The binder covers a surface made mostly of loops, with a short helical stretch on one side and a strand on another. Acidic side chains are scattered across it, among prolines, alanines and a few basic residues. This surface belongs to the target, a lipoprotein with a Yx(FWY)xxD motif from Acidimicrobiia.

Target sequence: MTFSTTSVAGLGTVVVDGAGRTVYILTTGDHTNVPCDDASGCTKAWPDLPLPDGVTSAKAGTGIDASLLGTKKLADGETYPTYNGWLMYEFAGDGGPGQGKGQGIHSFGGTWYALMANGNPVSGGGAAATSPTTGAASSGAGTPGY

The starting design, a helical minibinder of 74 residues: SERERRARLTRRLLAILERKVRRLKRKFRRTGNAEQLFREFREVEREFAGEEDLKGFLPKYRTQFEKLVRRFNQ

The two are predicted to dock like this:
């Protein structure tokens, strides 16, 4: 599984997965992952990206800082790639590569952001990205959807 | 067109469903836990219950899981 970067209109240069799809992270701010899992229905709208069986790491493609790639094993028994500590997801509402329709959606207890090559979330206003505070988000039991 | 957009979404959602089903089969093969398999599949059925174009696949996957459990117990 290889991650790369590409230009997406309205978002700039962002991290994409091996299918060329924009990846997103879910957070309330403070560089923490809000859980997105099958039990909450989150991964239908925001498919997760577990490493295949026997694969221990992701690969850095064009524009990726290999020192920011990592892994995290979760309670579901799967190992997931991370970028700058972020768990990464696709968005089902993106019809294909080159789309960034998930940016800024508030759902599942946080806000969804694409990632820049430096490993920070894309924001509407800053180079280093500003994330919502934890006190602004609803619980992860919010309405599923896009 | 609307028809093309709907067809693309259906294929996308089917691919997501198939990924979830493969994970459940893999987990069952690792654990042998049939109760967990069917509990987790019921969550998937709830997620996809409103997807009119996909709901015919759910009984087929349930049948596959029943066969998998029977083979495991032999």
């Amino acid at each position: 599984m290889t991650f790369s970067t590409t230009s997406v209109a309205g978002l700039g240069t962002v991290v994409v997965d091996g299918a060329g799809r924009t990846v997103y992270i879910l957070t309330t701010g403070d560089h923490t992952n809000v859980p997105c899992d099958d039990a909450s229905g989150c991964t239908k709208a925001w498919p997760d990206l577990p490493l295949p069986d026997g694969v221990t790491s992701a690969k850095a493609g064009t524009g990726i800082d290999a020192s920011l790639l990592g892994t995290k094993k979760l309670a579901d028994g799967e190992t997931y790639p991370t970028y700058n500590g972020w768990l990464m997801y696709e968005f089902a509402g993106d019809g294909g590569p080159g789309q960034g329709k998930g940016q800024g959606i508030h759902s599942f207890g946080g806000t969804w952001y694409a990632l820049m090559a430096n490993g920070n979330p894309v924001s509407g206003g800053g180079a280093a990205a500003t994330s919502p505070t934890t006190g602004a988000a609803s619980s992860g039991a919010g309405t599923p959807g896009y | 067109s609307e028809r093309e957009r709907r067809a693309r979404l259906t294929r996308r959602l089917l691919a997501i469903l198939e990924r979830k089903v493969r994970r459940l089969k893999r987990k069952f093969r690792r654990t042998g836990n049939a109760e967990q398999l069917f509990r987790e599949f019921r969550e998937v059925e709830r997620e996809f219950a409103g997807e009119e174009d996909l709901k015919g696949f759910l009984p087929k996957y349930r049948t596959q899981f029943e066969k998998l459990v029977r083979r495991f117990n032999q």

All structures and binding effects described here are model predictions, not experimental findings.

At the start, the binder's first helix lays R12, I16, R19, K20, R23 and R26 along the target. E43, E47 and F48 of its second helix, with E51 in the following loop, meet the target between A39 and K44. Each design makes one or more swaps in the parent sequence, meaning the best sequence so far, and is compared with it.

The first design, R26->Y + K27->R, is predicted to weaken binding greatly. In the parent sequence, R26 forms salt bridges with target D53 and E78, while K27 only grazes target D76. The variant has no reliable placement on the target. Tyrosine cannot replace those charge pairs, which is a plausible cause, though the two swaps are not separated here.

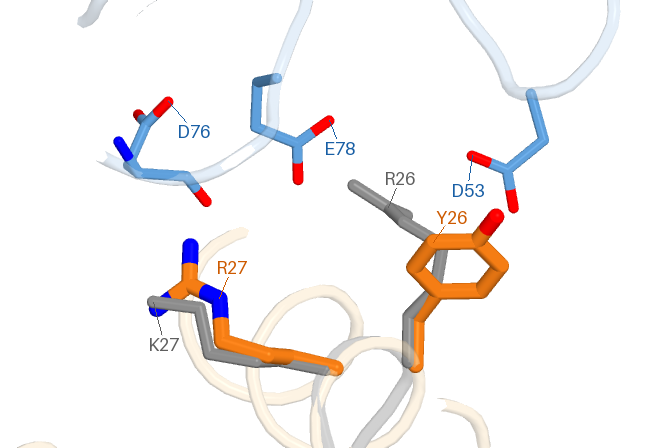
R26->Y + K27->R laid onto the parent's pose, with old side chains in gray, new ones in orange and target D53, D76 and E78 in blue. Each close-up shows one of several predicted models, with close polar atoms joined by dashes; the text goes by what most predictions agree on, which may be fewer bonds.

K27->Y, made alone, underperforms badly in silico. The lysine's contact with target D76 is marginal, yet with tyrosine the model cannot settle on a bound arrangement. The old contact does little to explain this; positive charge may matter near this acidic patch, or the ring may fit poorly.

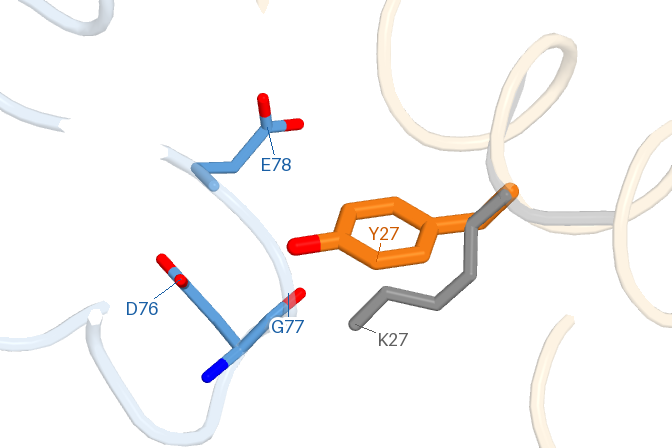
K27->Y overlaid on the parent's pose, near target D76, G77 and E78.

A15->E is predicted to strengthen binding greatly, and it joins the parent sequence. Neither alanine nor glutamate at this first-helix position keeps a contact with the target, so direct contacts do not explain the gain. One possibility is that glutamate steadies the helix by pairing with the binder's own R12 or R19, each about a turn away.

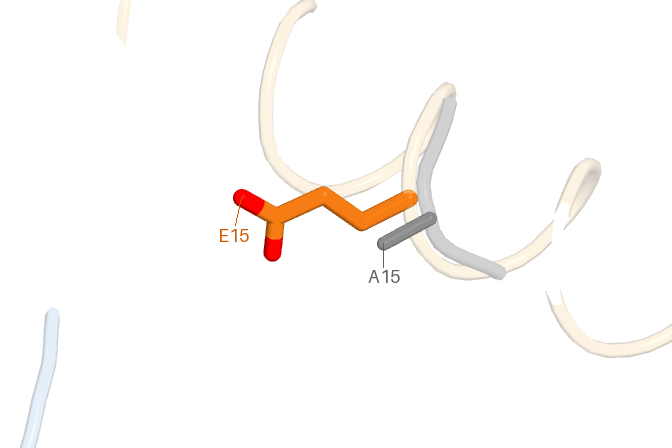
A15->E, with no target residue near enough to draw.

With L9->N + R12->M, predicted binding weakens sharply. L9 only brushes target A92, whereas R12 rests against target R21 and A92 and forms a salt bridge with E90. No dependable complex emerges for the variant. Methionine keeps a long side chain but drops the charge, making position 12 the likelier culprit, although asparagine may also unsettle the helix.

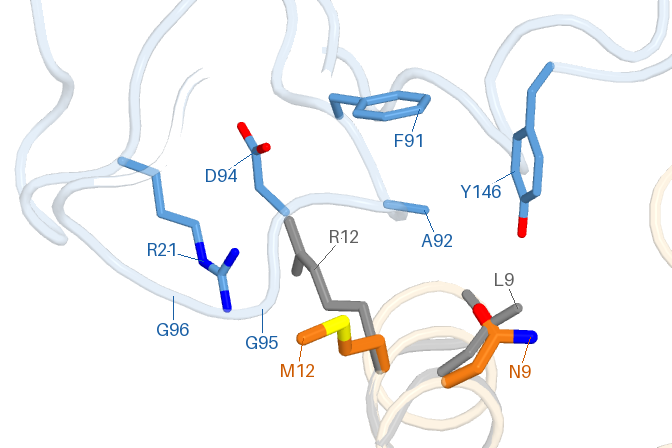
L9->N + R12->M overlaid on the parent's pose, near target R21, F91, A92 and Y146.

The single swap R12->H also underperforms by a wide margin in silico. Arginine here sits close to the like charge of target R21, but replacing it leaves the binder's position uncertain. Histidine is shorter and mostly neutral, so it probably cannot maintain the salt bridge to target E90.

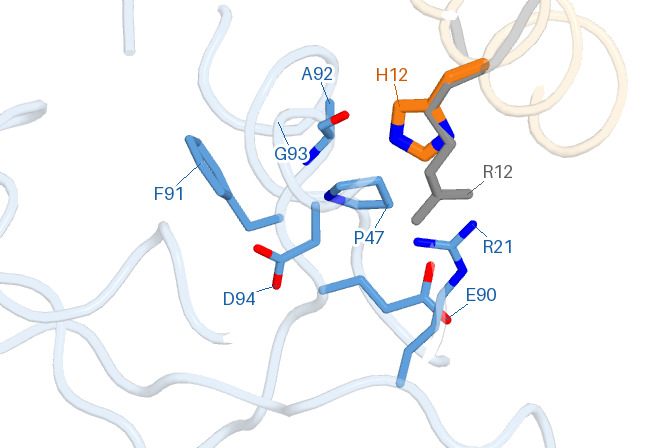
R12->H overlaid on the parent's pose, near target R21, E90 and A92.

L9->R is predicted to weaken binding. The leucine's light touch on target A92 disappears, and arginine finds no lasting partner. On the second helix, binder E43 also loses its packing against target A39, suggesting that a swap at the edge can shift how the rest of the binder sits.

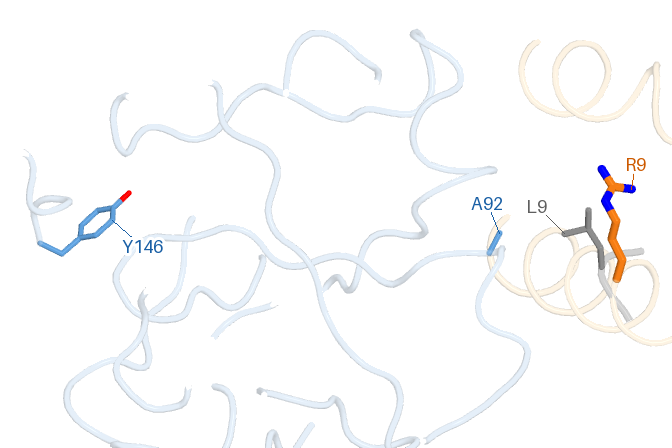
L9->R beside target A92 and Y146.

In silico, I16->Q falls far behind the parent sequence. This isoleucine, midway along the first helix, nestles against target P47 and A92, and the glutamine variant cannot be placed with confidence. Proline and alanine side chains offer an amide no hydrogen bonds, so burying one against them is probably costly.

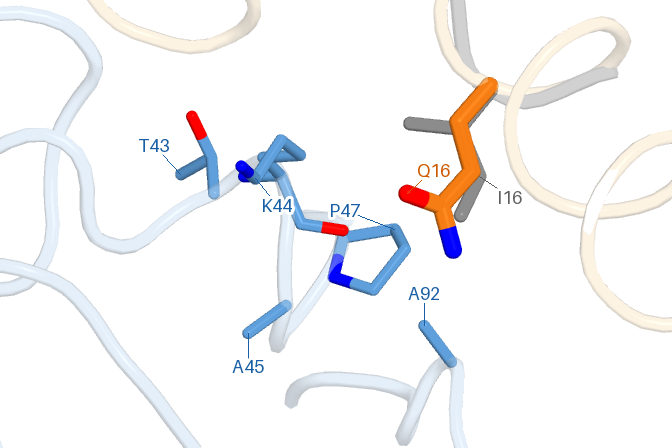
I16->Q overlaid on the parent's pose, near target K44, P47 and A92.

For R23->P, the prediction is much weaker binding. R23 pairs with target D48 and lies against P50; with proline, no convincing binding mode is found. Proline removes the charge and lacks the backbone hydrogen that a helix needs, so the swap may cost both a salt bridge and the shape of the first helix.

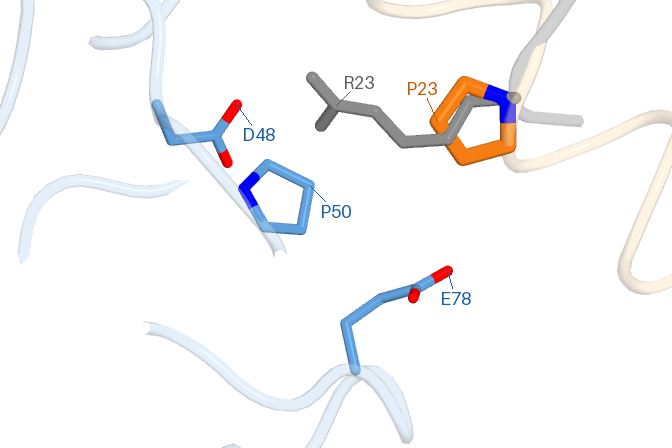
R23->P overlaid on the parent's pose, near target D48, P50 and E78.

R12->K heavily underperforms in silico. Lysine keeps the positive charge, yet the arginine's fit among target R21, E90 and A92 gives way to an uncertain complex. Together with the histidine result, this suggests that the site needs arginine's reach and its flat guanidinium group, which can donate several hydrogen bonds.

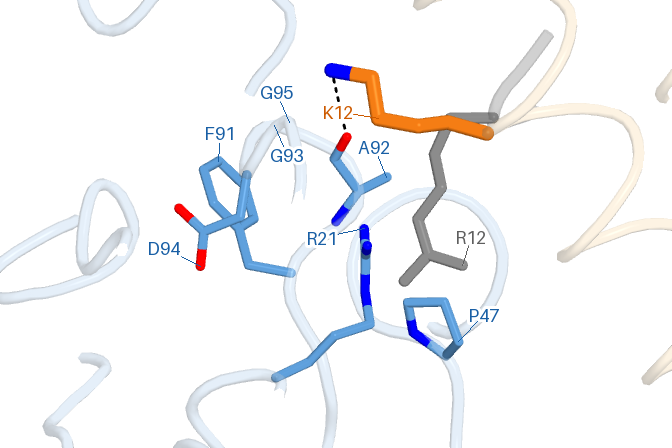
R12->K among target R21, P47, F91 and A92.

R19->N leaves predicted binding about the same, and the parent sequence keeps its arginine. R19 forms a salt bridge with target E90, while the shorter asparagine holds no steady contact. That bridge appears dispensable, perhaps because binder R12 also engages E90.

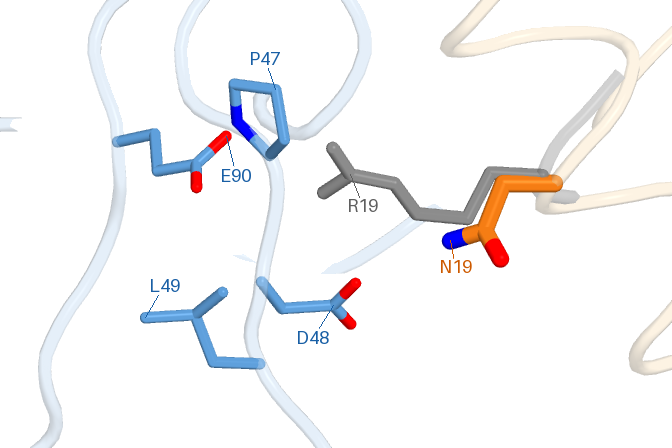
R19->N near target P47, D48, L49 and E90.

On the second helix, E47->K is predicted to weaken binding substantially. The glutamate, though near the negative charge of target D38, packs against G41 and K44 and hydrogen-bonds to T43 and K44. Lysine keeps the G41 contact and a bond from its own backbone to K44, and reaches the backbone of A39, but gives up the rest. Elsewhere, binder L13 gains contact with target K44, while binder K20 and E43 lose packing against T43 and A39, respectively. A poorer fit seems to outweigh any relief from repulsion.

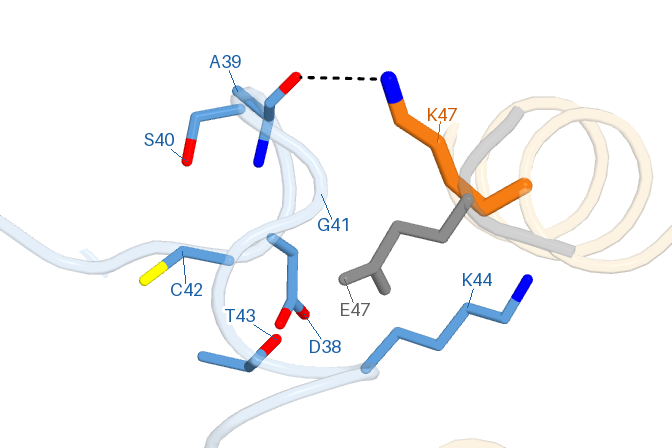
E47->K against the target stretch from D38 to K44.

E18->Q makes no clear difference in silico and is not kept. Neither side chain engages the target steadily, which is consistent with a first-helix position whose charge matters little to the interface.

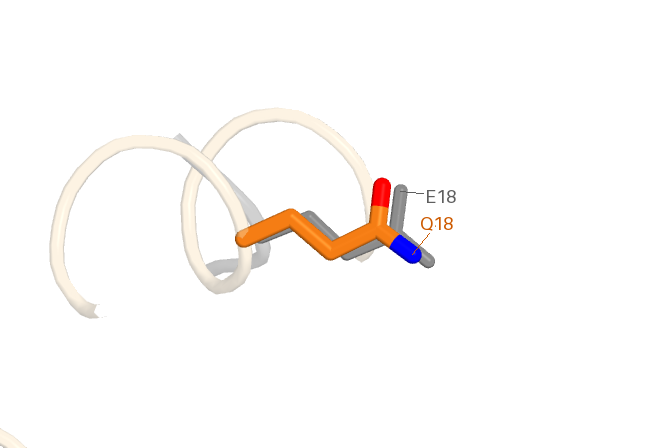
E18->Q, with no target residue within drawing distance.

The design L9->R + Q36->K underperforms severely in silico. Arginine again gives up the faint contact with target A92, and position 36, on the second helix, has no steady contact before or after. Binder R12 gains a hydrogen bond to the backbone of target F91, but K27 loses one to the backbone of target D76, and E43 parts from target D38 and A39. The drop exceeds that of L9->R alone, so Q36->K may add an indirect cost.

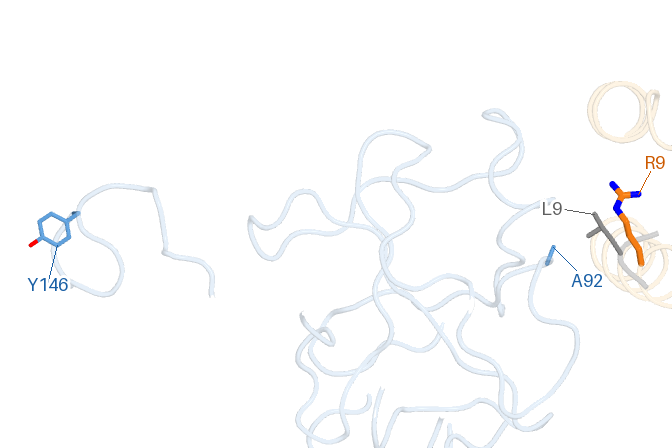
The L9->R swap of this pair, with target A92 and Y146.

Modelled binding becomes much weaker with R19->K. Lysine trades the salt bridge with target E90 for a hydrogen bond to the backbone of D48, and binder E43 moves away from target D38. The lost bridge is not a sufficient explanation, because asparagine loses it harmlessly. Lysine may favor a different seating of the binder, but the contacts leave the cause open.

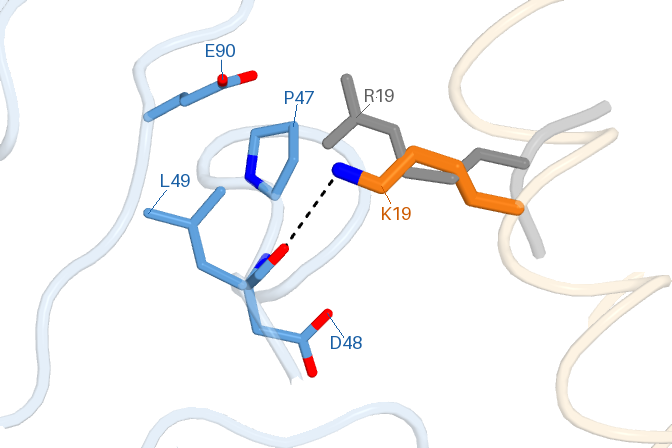
R19->K near target P47, D48, L49 and E90.

I16->F is expected to weaken binding markedly. Where isoleucine fits against target P47 and A92, phenylalanine yields no trustworthy complex. The ring is hydrophobic but probably too bulky. Read alongside the glutamine design, this suggests that position 16 depends on shape as well as nonpolar character.

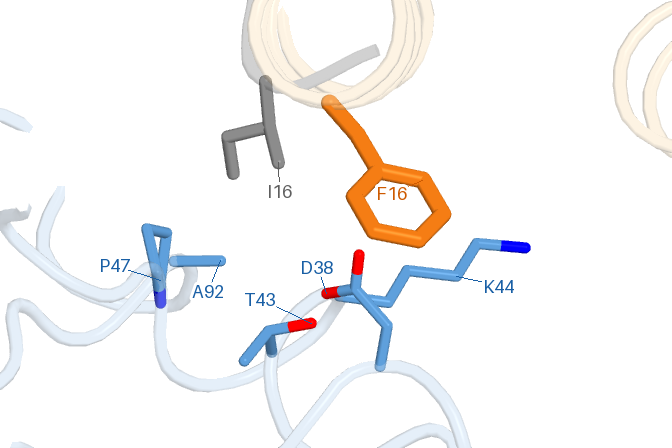
I16->F overlaid on the parent's pose, near target T43, K44, P47 and A92.

E43->I outperforms the parent sequence in silico and is carried forward. The glutamate touches target A39 but puts a negative charge beside D38; isoleucine packs against both. Binder E47 also gains packing against D38, while losing its hydrogen bond to the backbone of target K44. The benefit probably comes from replacing repulsion with close, uncharged contact.

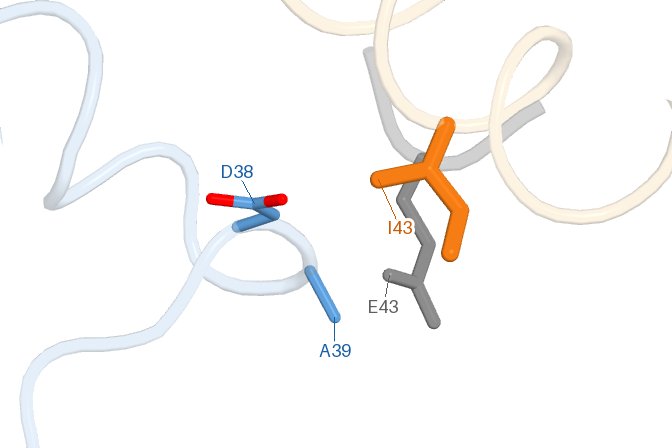
E43->I facing target D38 and A39.

K27->R + E47->M is predicted to strengthen binding, and both swaps enter the parent sequence. At position 27, a hydrogen bond to the backbone of target D76 gives way to packing and a salt bridge with E78. At position 47, methionine preserves the packing against target D38, G41 and K44 and the backbone hydrogen bond to K44, without a negative charge beside D38. Either change could help, and this design cannot divide the credit.

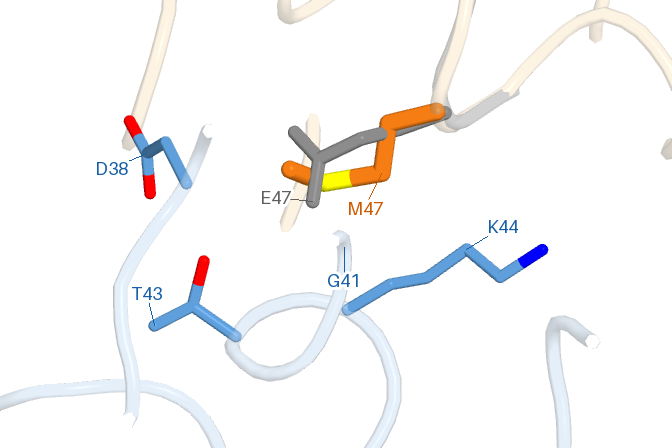
The E47->M swap of this pair, with target D38, G41, T43 and K44.

Combining R12->E + M47->Y gives far weaker predicted binding. The variant has no well-defined place on the target, so its contacts cannot be read. Glutamate would face target E90 with a like charge where arginine made a salt bridge, and tyrosine may crowd the space methionine fills by target D38, G41 and K44. Earlier swaps cast suspicion on position 12, but tyrosine is untested alone.

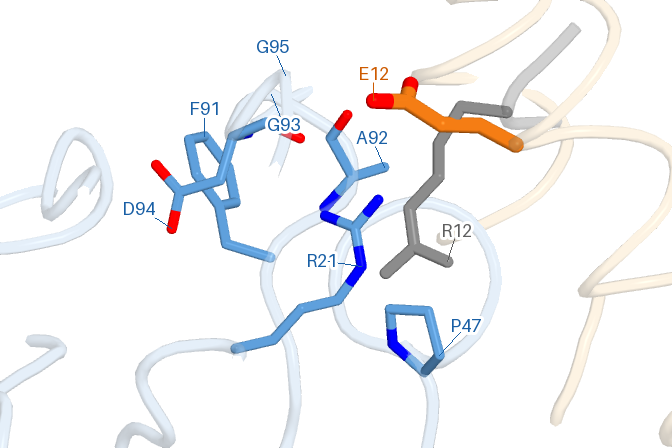
The R12->E swap overlaid on the parent's pose, near target R21, A92 and D94.

R8->A + R27->K performs on a par with the parent sequence in silico and is not adopted. Position 8 has no lasting target contact either way. Lysine at 27 keeps the salt bridge with target E78 and bonds to the backbone of D76, while binder R23 stops packing against E78. Either basic residue seems to serve, hinting that M47 drove the earlier paired gain, though the accompanying R8->A prevents a clean test.

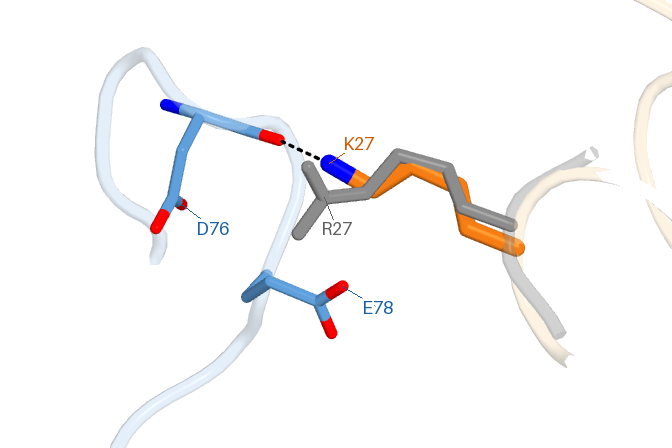
The R27->K swap of this pair, with target D76 and E78.

The best design overall carries A15->E + K27->R + E43->I + E47->M, and it far outperforms the starting design in silico, with a confidently modelled interface.

Final sequence: SERERRARLTRRLLEILERKVRRLKRRFRRTGNAEQLFREFRIVERMFAGEEDLKGFLPKYRTQFEKLVRRFNQ

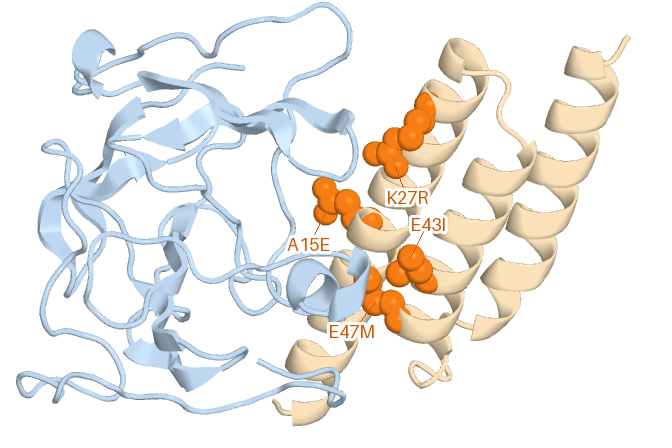
The whole final complex, with the target in pale blue, the binder in pale orange and the side chains that differ from the start as orange spheres.

Against this target, the predictions favor a first helix that offers basic side chains around a compact hydrophobic residue. Binder position 12 prefers arginine, reaching target E90, and position 16 prefers isoleucine, against target P47 and A92. Binder K20 and R23 pair with target D38 and D48, respectively, and arginine or lysine at 27 pairs with E78. R26 is worth keeping, though it is never tested alone. Position 19 accepts arginine or asparagine, and glutamate is favored over alanine at 15 despite making no steady target contact.

On the second helix, the predictions favor uncharged packing near target D38: isoleucine at 43 and, less certainly, methionine at 47, with binder F48 and E51 holding target K44. They argue against replacing R12, putting a polar or aromatic residue at 16, and using lysine at 19, proline at 23 or tyrosine at 27. Adding positive charge at 9 or 47 is also disfavored, so even on this acidic surface, a basic side chain appears useful only where it fits and reaches a partner.